The target is a DUF3253 domain-containing protein from Limnobacter, and the binder is a nanobody; residues are numbered sequentially along each chain as shown.

Target sequence: MNSADIDLPNAILTLLAQRRAGASICPSEVARQVGGADWRSWMEPVRQAGRQLAQEGRLRVTQKDATLDPTKPWHGAIRFRLPD

Starting binder sequence: QVQLVETGGGLVQAGGSLRLSCAASGSIDSINYIGWFRQAPGKEREFVATISWIVGNTYYADSVKGRFTISRDNGKNMVYLQMHSLKPEDTAIYYCAATNTFLRSRASSYDYWGQGTQVTVSS

The two are predicted to dock like this:
């Protein structure tokens, strides 16, 4: 099953909707849900889906409580959150 | 564990409208999409439209964009397909289907299916 067939934006938003208000998720939580044992190969597609959602205003990407600019490069551990 | 029942099919003149309804019951909290597929005689089932059950995003096959609208009522566990500007080519059995995967447009990824409702569009 390849990444083109999986609705990663909806997977991110669905997982967030299932958490309590204000919660965040790690991209690896989404990757494990869609990829199982092969979850590492899904990390970059999930991060790209998160970036796309953030550019559309439907998600916030954060690092240590700072909201990252989705149009710029980022590195290291990030978290996904619903917009304020 | 999910049951789907379609209603609203029938005979209509070209250019006319119909509204299909799908009543969902059972373990629907785990469902990611409820949508519609159709099958004309001698053809494979084809994707028509689907809605992400929790989030509410809608997705359409190119052949129906602008003519069909999918919607949901989570309080009543209903999904609707409003069809306008119907063409003879829309004649088919329409199936409501549900999946707990994130593969929204592939019939093989939908595990739960209704019995179907006939839509016939006369010229």
């Amino acid at each position: 099953m390849n990444s083109a067939d999986i609705d990663l934006p909806n997977a991110i938003l669905t997982l967030l909707a299932q958490r309590r208000a204000g919660a965040s998720i790690c991209p690896s939580e989404v990757a494990r849900q869609v990829g199982g044992a092969d979850w590492r190969s899904w990390m970059e597609p999930v991060r790209q889906a998160g970036r796309q959602l953030a550019q559309e205003g439907r998600l916030r990407v954060t690092q240590k409580d700072a909201t990252l600019d989705p149009t710029k490069p980022w590195h290291g551990a990030i978290r996904f959150r619903l917009p304020d | 564990q999910v049951q789907l029942v379609e209603t609203g099919g029938g005979l209509v003149q070209a250019g006319g409208s119909l509204r299909l309804s799908c009543a969902a019951s059972g373990s629907i909290d785990s469902i990611n999409y409820i949508g519609w597929f159709r099958q004309a005689p001698g053809k494979e089932r084809e994707f028509v439209a689907t809605i992400s059950w929790i989030v509410g995003n809608t997705y359409y096959a190119d052949s129906v964009k602008g003519r069909f609208t999918i919607s949901r009522d989570n309080g009543k566990n209903m999904v609707y397909l409003q069809m306008h500007s119907l063409k003879p080519e829309d004649t088919a059995i329409y199936y409501c289907a549900a999946t707990n995967t994130f593969l929204r447009s592939r019939a093989s990824s939908y595990d739960y299916w209704g019995q179907g409702t006939q839509v016939t569009v006369s010229s």

The structures described here are computed models, and every gain or loss in binding is likewise a prediction, not a measurement.

The first variant carries a single edit, V55I, in CDR2 of the starting design, which serves as the current lead. Val55 rests against Leu13 of the target. Relative to the current lead, V55I is predicted to bind about the same. Ile55 keeps the contact with Leu13, and the likely reason for the small effect is that one aliphatic side chain replaces another. The edit is not carried forward.

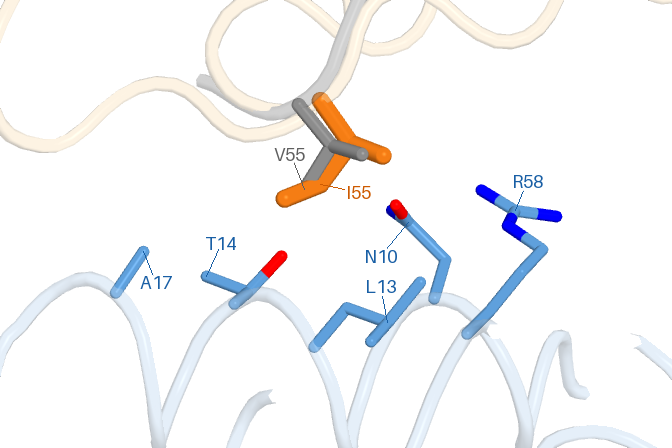
Close-up of V55I, with the old side chain in gray, the new one in orange and target residues, including Leu13 and Thr14, in blue. Each close-up shows one of several predicted models, with close polar atoms joined by dashes; the text follows the consensus of the predictions, so the two can differ.

The next variant is I28L/V55I/L103R. In the current lead, Ile28 in CDR1 has no steady contact with the target, Val55 lies on Leu13, and Leu103 in CDR3 sits against the target's Met1, Asp5 and Ile6. If the binder takes on I28L/V55I/L103R, its engagement with the target will likely be enhanced. Leu28 still makes no steady contact, Ile55 now reaches Thr14 as well as Leu13, and Arg103 forms a salt bridge with Asp5 while keeping its contact with Ile6. Opposite charges suit each other at position 103, but the edits arrive together and the gain cannot be assigned to that pair. All three are carried forward.

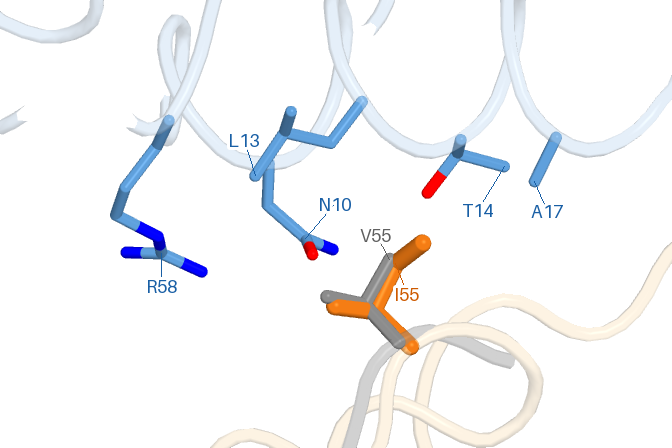
Close-up of V55I in the I28L/V55I/L103R variant, with target residues including Leu13 and Thr14.

The Y33T/F102R variant changes two aromatic residues. Tyr33, in CDR1, contacts the target's Asp7 and Asn10 and hydrogen-bonds to both. Phe102, in CDR3, lies against Asn10, Ala11, Thr14 and Gln33, and its backbone hydrogen-bonds to the backbone of Asp7. The variant's predicted grip on the target is much looser than before. The model gives no reliable placement for either new side chain, so there are no new contacts to read. Both edits remove an aromatic ring, which may be the cost, though their shares cannot be separated. The current lead stands.

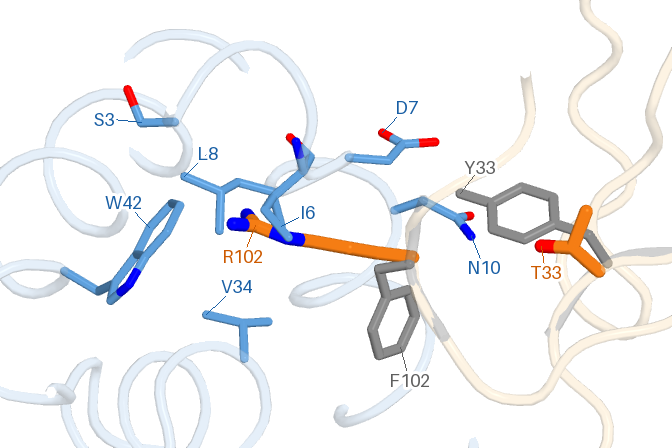
Close-up of F102R and Y33T, the variant laid onto the earlier design's pose, with target residues including Asp7, Asn10 and Val34.

Y33N/I54H/I55L again edits Tyr33, with its contacts to Asp7 and Asn10, along with two neighbors in CDR2. Ile54 lightly brushes the target's Thr14, Ala17 and Gln18, while Ile55 rests on Leu13 and Thr14. The interaction between the target and the Y33N/I54H/I55L variant is predicted to suffer badly. None of the three new residues can be placed with confidence. The loss of tyrosine's aromatic ring is one plausible cause, but the combination hides which edit matters most. None is kept.

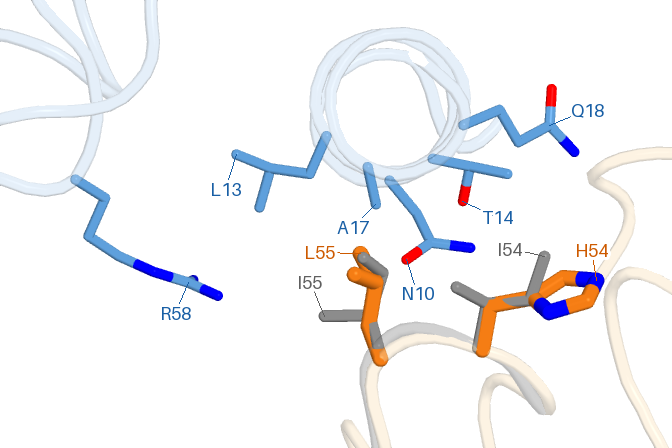
Close-up of I55L and I54H, the variant laid onto the earlier design's pose, with target residues including Leu13, Thr14 and Gln18.

In I54M/R103L, Ile54 is the CDR2 residue that lightly touches Thr14, Ala17 and Gln18, and Arg103 is the CDR3 residue that contacts Asp5 and Ile6 and forms the salt bridge with Asp5. Following I54M/R103L, the target is expected to be bound far worse than by the current lead. The model does not settle on a dependable interface. Leucine cannot replace arginine's charge, but the data do not show whether that or the change at position 54 is responsible. The lead is unchanged.

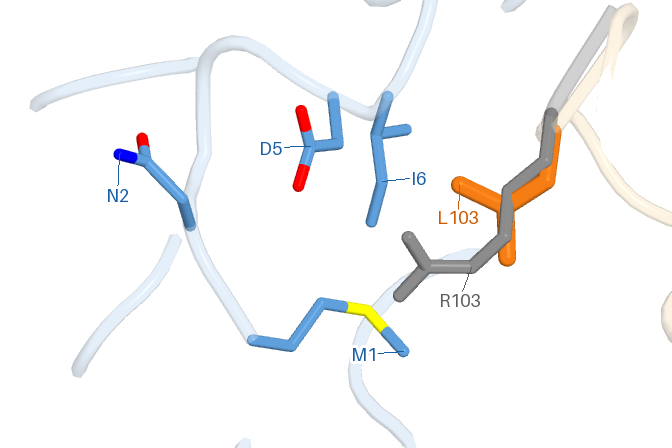
Close-up of R103L, with target residues including Met1, Asp5 and Ile6.

R103I then edits position 103 alone, replacing the same arginine with its salt bridge to Asp5 and its contact with Ile6. Relative to the current lead, R103I is predicted to bind about the same. Ile103 keeps only the contact with Ile6. A nonpolar side chain suits that nonpolar neighbor, which may offset the lost charge pairing; the salt bridge therefore does not look essential. Arg103 stays in the lead.

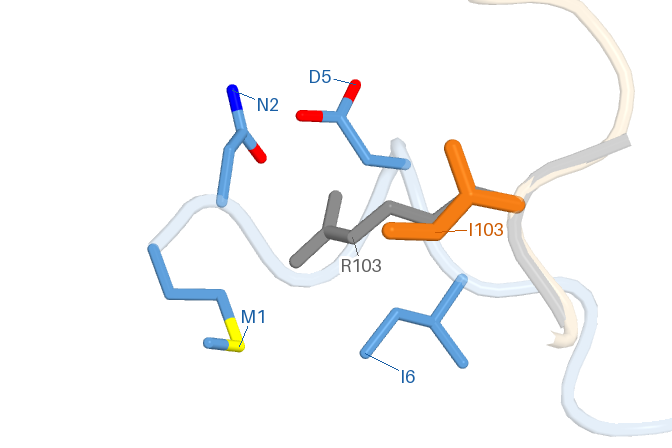
Close-up of R103I, with target residues including Asp5 and Ile6.

The Y59D/F102I variant pairs CDR2 with CDR3. Tyr59 hydrogen-bonds to the target's Asp7, and Phe102 covers Asn10, Ala11, Thr14 and Gln33 while its backbone bonds to that of Asp7. If the binder takes on Y59D/F102I, its engagement with the target will likely be severely impaired. No trustworthy new contacts emerge. Two aromatic rings are lost and a negative charge is introduced near Asp7, either of which could hurt, and the pair cannot be untangled. Neither edit is carried forward.

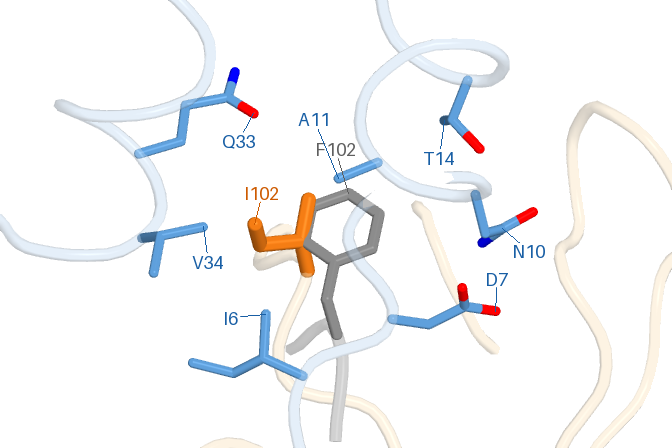
Close-up of F102I, with target residues including Asn10, Ala11, Thr14 and Val34.

N32H/F102E keeps attention on Phe102 and its contacts with Asn10, Ala11, Thr14 and Gln33, and adds an edit to Asn32, a CDR1 residue that only grazes Asn10 and Thr14. The N32H/F102E variant's predicted grip on the target is far looser than before. The model offers no firm position for either replacement. Glutamate is charged and lacks phenylalanine's aromatic surface, a likely handicap beside Ala11, although N32H may contribute too. The current lead remains in place.

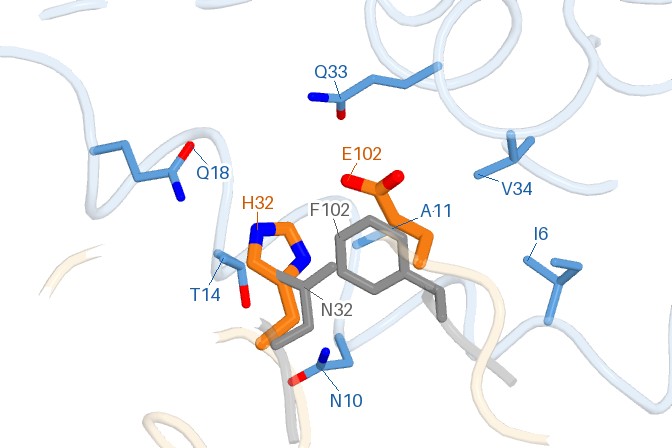
Close-up of F102E and N32H, with target residues including Asn10, Ala11, Thr14 and Gln18.

N57H/R103G/R104H spans two loops. Asn57, in CDR2, hydrogen-bonds to the target's Arg58; in CDR3, Arg103 forms its salt bridge with Asp5, and Arg104 forms another with Asp7. The interaction between the target and the N57H/R103G/R104H variant is predicted to suffer heavily. The interface cannot be modelled with confidence. Glycine has no charge and histidine is usually a weaker positive partner than arginine, so weakened pairing with the acidic residues is a possible reason, but not an isolated one. All three edits are dropped.

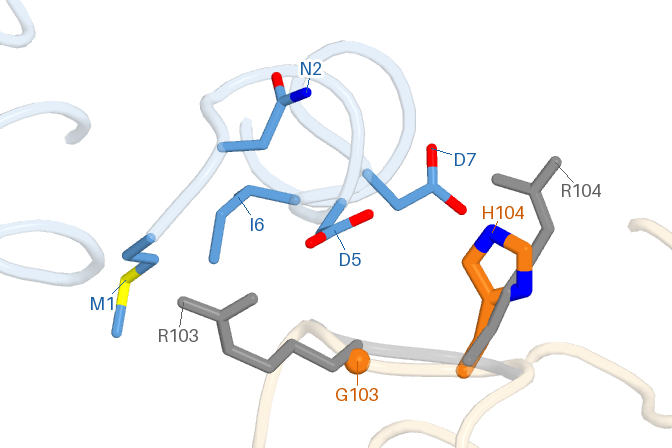
Close-up of R104H and R103G, the variant laid onto the earlier design's pose, with target residues including Asp5, Ile6 and Asp7.

Y59R changes one CDR2 residue, the tyrosine that hydrogen-bonds to Asp7. Following Y59R, the target is expected to be bound far worse than by the current lead. Once more the model yields no dependable contacts. Arginine's positive charge should be welcome near Asp7, so charge alone does not explain the drop; the missing aromatic ring may. Here the predicted loss belongs to a single edit, and Tyr59 is retained.

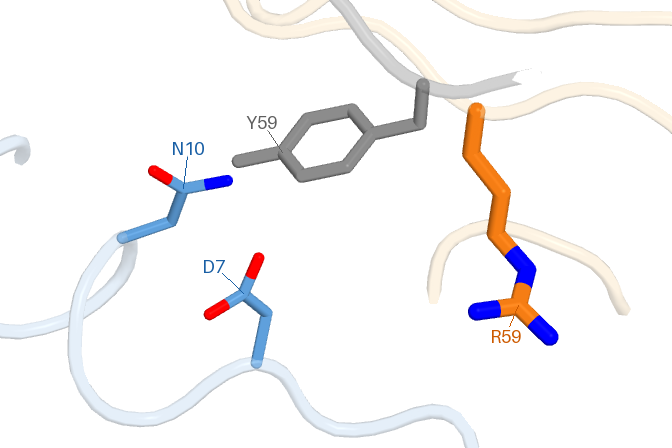
Close-up of Y59R, with the target residues Asp7 and Asn10.

N57T also stands alone, replacing the CDR2 asparagine that hydrogen-bonds to the target's Arg58. Relative to the current lead, N57T is predicted to bind more tightly. Thr57 merely skims Arg58, and the old hydrogen bond is gone, but Ser52, nearby in CDR2, gains one to Asn10. That new polar contact may compensate, though the contacts give only a partial explanation. N57T is carried forward.

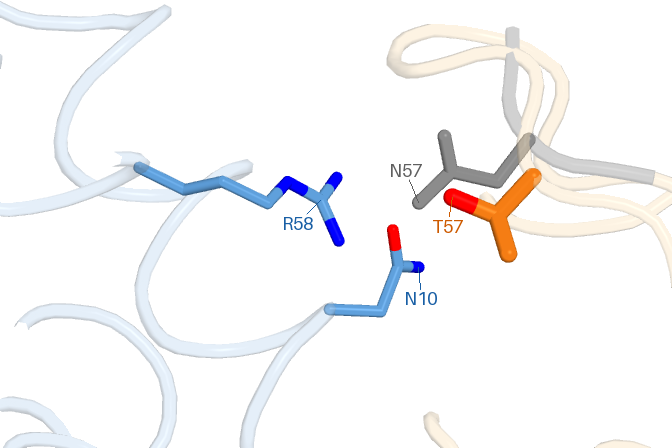
Close-up of N57T, with the target residues Asn10 and Arg58.

The S52D/R104K variant edits that same Ser52, with its hydrogen bond to Asn10, and Arg104 in CDR3, which contacts Asp7 and forms a salt bridge with it. If the binder takes on S52D/R104K, its engagement with the target will likely be greatly enhanced. Asp52 hydrogen-bonds to both Asn10 and Thr14. Lys104 uses its side chain to reach the backbone of Ala4 and its own backbone to bond with Asp5. Elsewhere, Ile54 settles on Thr14 and Thr57 contacts and hydrogen-bonds to Asn10, while Tyr33 gives up its contacts with Asp7 and Asn10. Aspartate's polarity suits Asn10 and Thr14, but the interface shifts as a whole and neither edit can claim the gain. Both are carried forward.

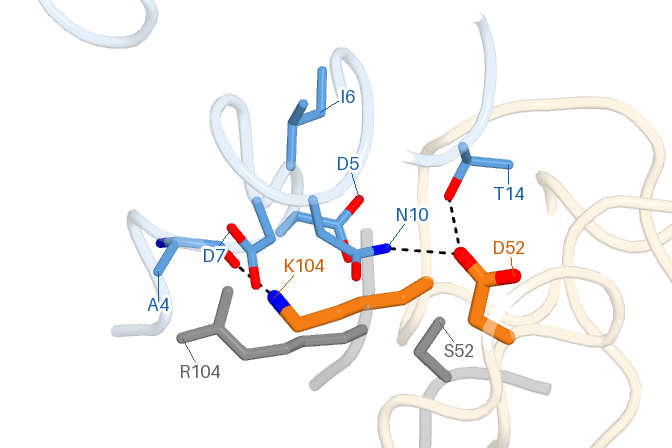
Close-up of R104K and S52D, with target residues including Ala4, Asp5, Asn10 and Thr14.

N32I/S109A touches the edge of the interface. Asn32, in CDR1, lightly meets the target's Thr14 and Gln18, and Ser109, in CDR3, has no steady contact. The N32I/S109A variant's predicted grip on the target is tighter than before. Ile32 meets the same two residues just as lightly, and Ala109 still touches nothing steadily, so the contacts do not explain the improvement. Both edits join the current lead.

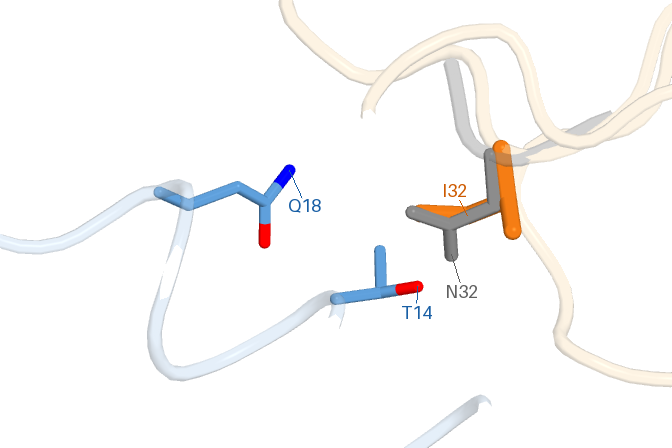
Close-up of N32I, with the target residues Thr14 and Gln18.

I32T/I55L edits the new Ile32, with its light contacts to Thr14 and Gln18, and Ile55, which sits on Leu13 and Thr14. The interaction between the target and the I32T/I55L variant is predicted to suffer. Thr32 grazes only Gln18, Leu55 keeps both of its neighbors, and Arg103 gains a contact with Asp5. Threonine is less nonpolar than isoleucine, which may count against it, but the two edits are not separated. The lead is unchanged.

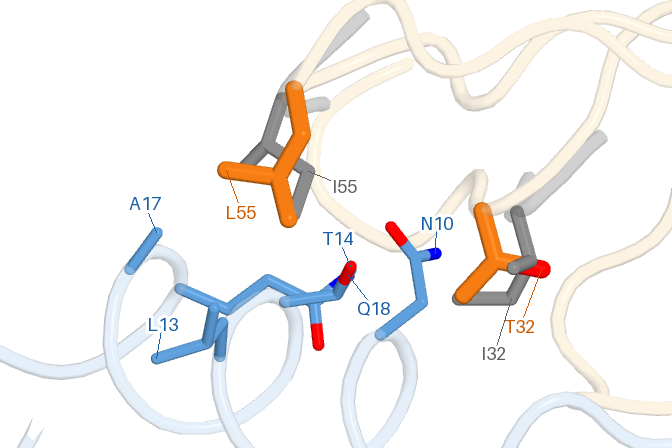
Close-up of I55L and I32T, with target residues including Leu13, Thr14 and Gln18.

K104R swaps one positive side chain for another in CDR3, where Lys104 hydrogen-bonds to the backbone of Ala4 and, backbone to backbone, with Asp5. Following K104R, the target is expected to be bound about as well as by the current lead. Arg104 keeps both bonds, adds a further backbone hydrogen bond to Asp5 and lies against that residue. The shared positive charge probably accounts for the similarity. Lys104 stays.

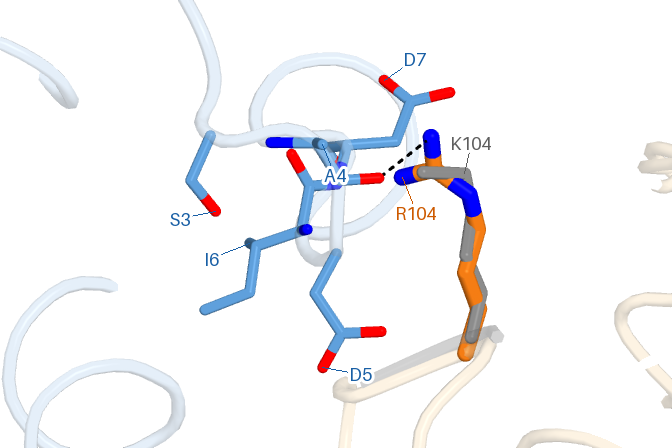
Close-up of K104R, with target residues including Ala4, Asp5 and Asp7.

I55V/S105T edits one residue in each of two loops. Ile55 rests on Leu13 and Thr14, and Ser105, in CDR3, hydrogen-bonds to Asp5 through both its backbone and its side chain. Relative to the current lead, I55V/S105T is predicted to bind about the same. Val55 has only loose contacts with Asn10, Leu13, Thr14 and Ala17, whereas Thr105 preserves both hydrogen bonds and Lys104 gains contacts with Asp5. Threonine retains serine's hydroxyl group, which fits the preserved bonding. Neither edit is adopted.

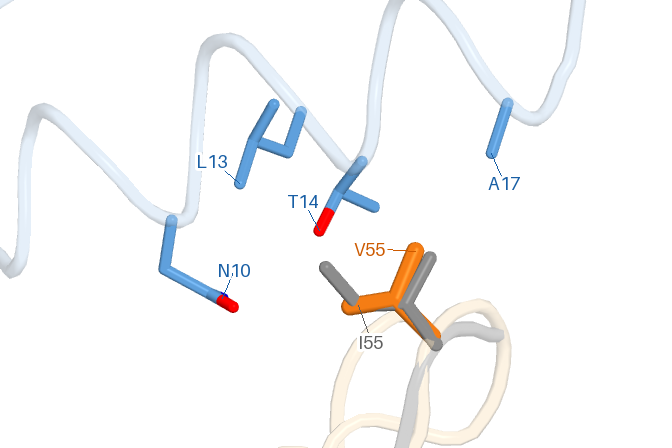
Close-up of I55V, with the target residues Asn10, Leu13, Thr14 and Ala17.

D29N/K104Y combines Asp29, a CDR1 residue just touching Gln18, with Lys104 and its bonds to Ala4 and Asp5. If the binder takes on D29N/K104Y, its engagement with the target will likely be preserved. Asn29 touches Gln18 as before. Tyr104 loses the bond to Ala4 but keeps the backbone pairing with Asp5 and leans on Asp5 and Ile6. Its larger aromatic surface may make up for the lost bond. The lead does not change.

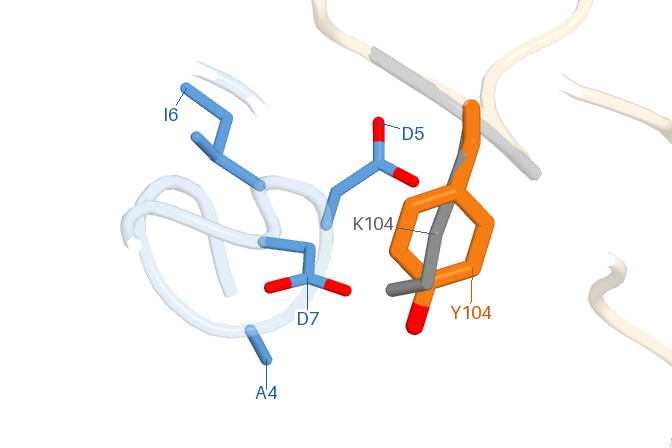
Close-up of K104Y, with the target residues Ala4, Asp5, Ile6 and Asp7.

I54T/K104H edits Ile54, which now lies on Thr14 and Gln18, together with Lys104 and its bonds to Ala4 and Asp5. The I54T/K104H variant's predicted grip on the target is neither appreciably tighter nor looser than before. Thr54 contacts Ala17 and hydrogen-bonds to Gln18; His104 keeps the backbone pairing with Asp5 and adds a side-chain bond to that residue's backbone. Tyr33 regains a hydrogen bond to Asn10 and Arg103 touches Asp5, but Ser105 loses its bonds to Asp5 and Arg106 its contact there. These gains and losses may roughly cancel. The lead stays as it is.

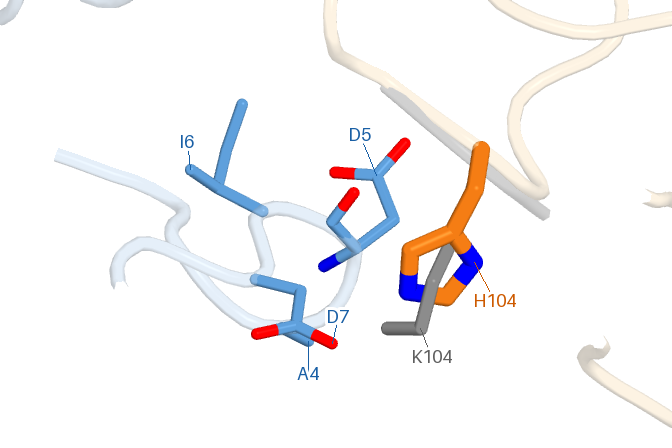
Close-up of K104H, with target residues including Ala4, Asp5 and Asp7.

F102P/S105R alters two CDR3 residues. Phe102 now covers the target's Ala11, Thr14, Leu15, Gln33 and Val34, while Ser105 makes its two hydrogen bonds to Asp5. The interaction between the target and the F102P/S105R variant is predicted to suffer. Pro102 touches only Gln33 and Val34. Arg105 lies against Ala4 and Asp5 and keeps the backbone bond, Tyr33 bonds to Asn10, and Arg103 meets Asp5. Proline's smaller, non-aromatic side chain is a likely weakness, though S105R may share the blame. Neither edit is kept.

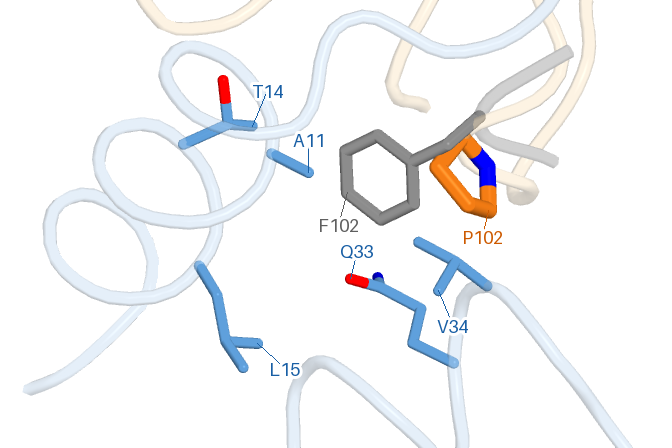
Close-up of F102P, with target residues including Ala11, Thr14, Leu15 and Val34.

The best design overall is therefore the lead established by N32I/S109A, which also carries I28L, V55I, L103R, N57T, S52D and R104K. It is predicted to bind far more tightly than the starting design.

Final binder sequence: QVQLVETGGGLVQAGGSLRLSCAASGSLDSIIYIGWFRQAPGKEREFVATIDWIIGTTYYADSVKGRFTISRDNGKNMVYLQMHSLKPEDTAIYYCAATNTFRKSRASAYDYWGQGTQVTVSS

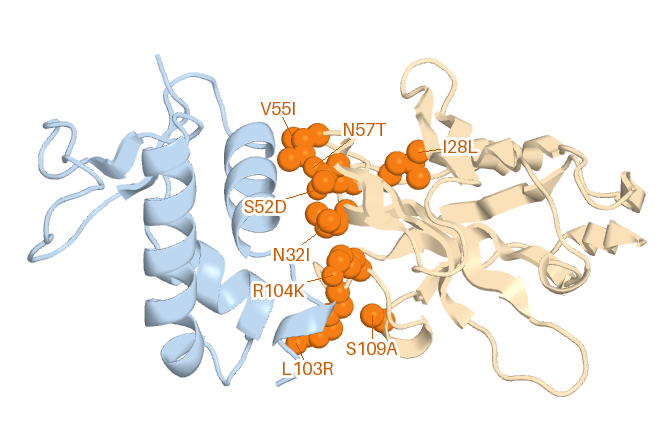
The whole final complex, with the target in pale blue, the binder in pale orange and the side chains that differ from the start shown as orange spheres.

Taken together, the predictions favor a binder that matches a mixed surface: acidic Asp5 and Asp7, polar Asn10 and Thr14, and nonpolar patches around Leu13, Ala11, Leu15 and Val34. Position 102 favors a large aromatic residue; arginine, isoleucine, glutamate and proline all accompany predicted losses, though always beside another edit. Position 59 favors tyrosine, and there the predicted harm from arginine is isolated. Tyr33 also seems worth keeping, but its replacements were tested only in combinations and before its contacts shifted. In CDR2, position 55 accepts valine or isoleucine against Leu13, with leucine less certain; threonine is favored at 57, and aspartate at 52 looks promising beside Asn10 and Thr14, although it arrived with R104K. Near Asp5, position 105 seems to favor a small hydroxyl-bearing residue, serine or threonine; arginine there is in doubt, having been tried only with F102P. Position 103 tolerates arginine or isoleucine, and in the final setting 104 tolerates lysine, arginine, tyrosine or histidine, perhaps because its backbone pairing with Asp5 persists throughout. What the predictions advise against is giving up the aromatic residues at 59 and 102, or assuming that a new charge can replace them.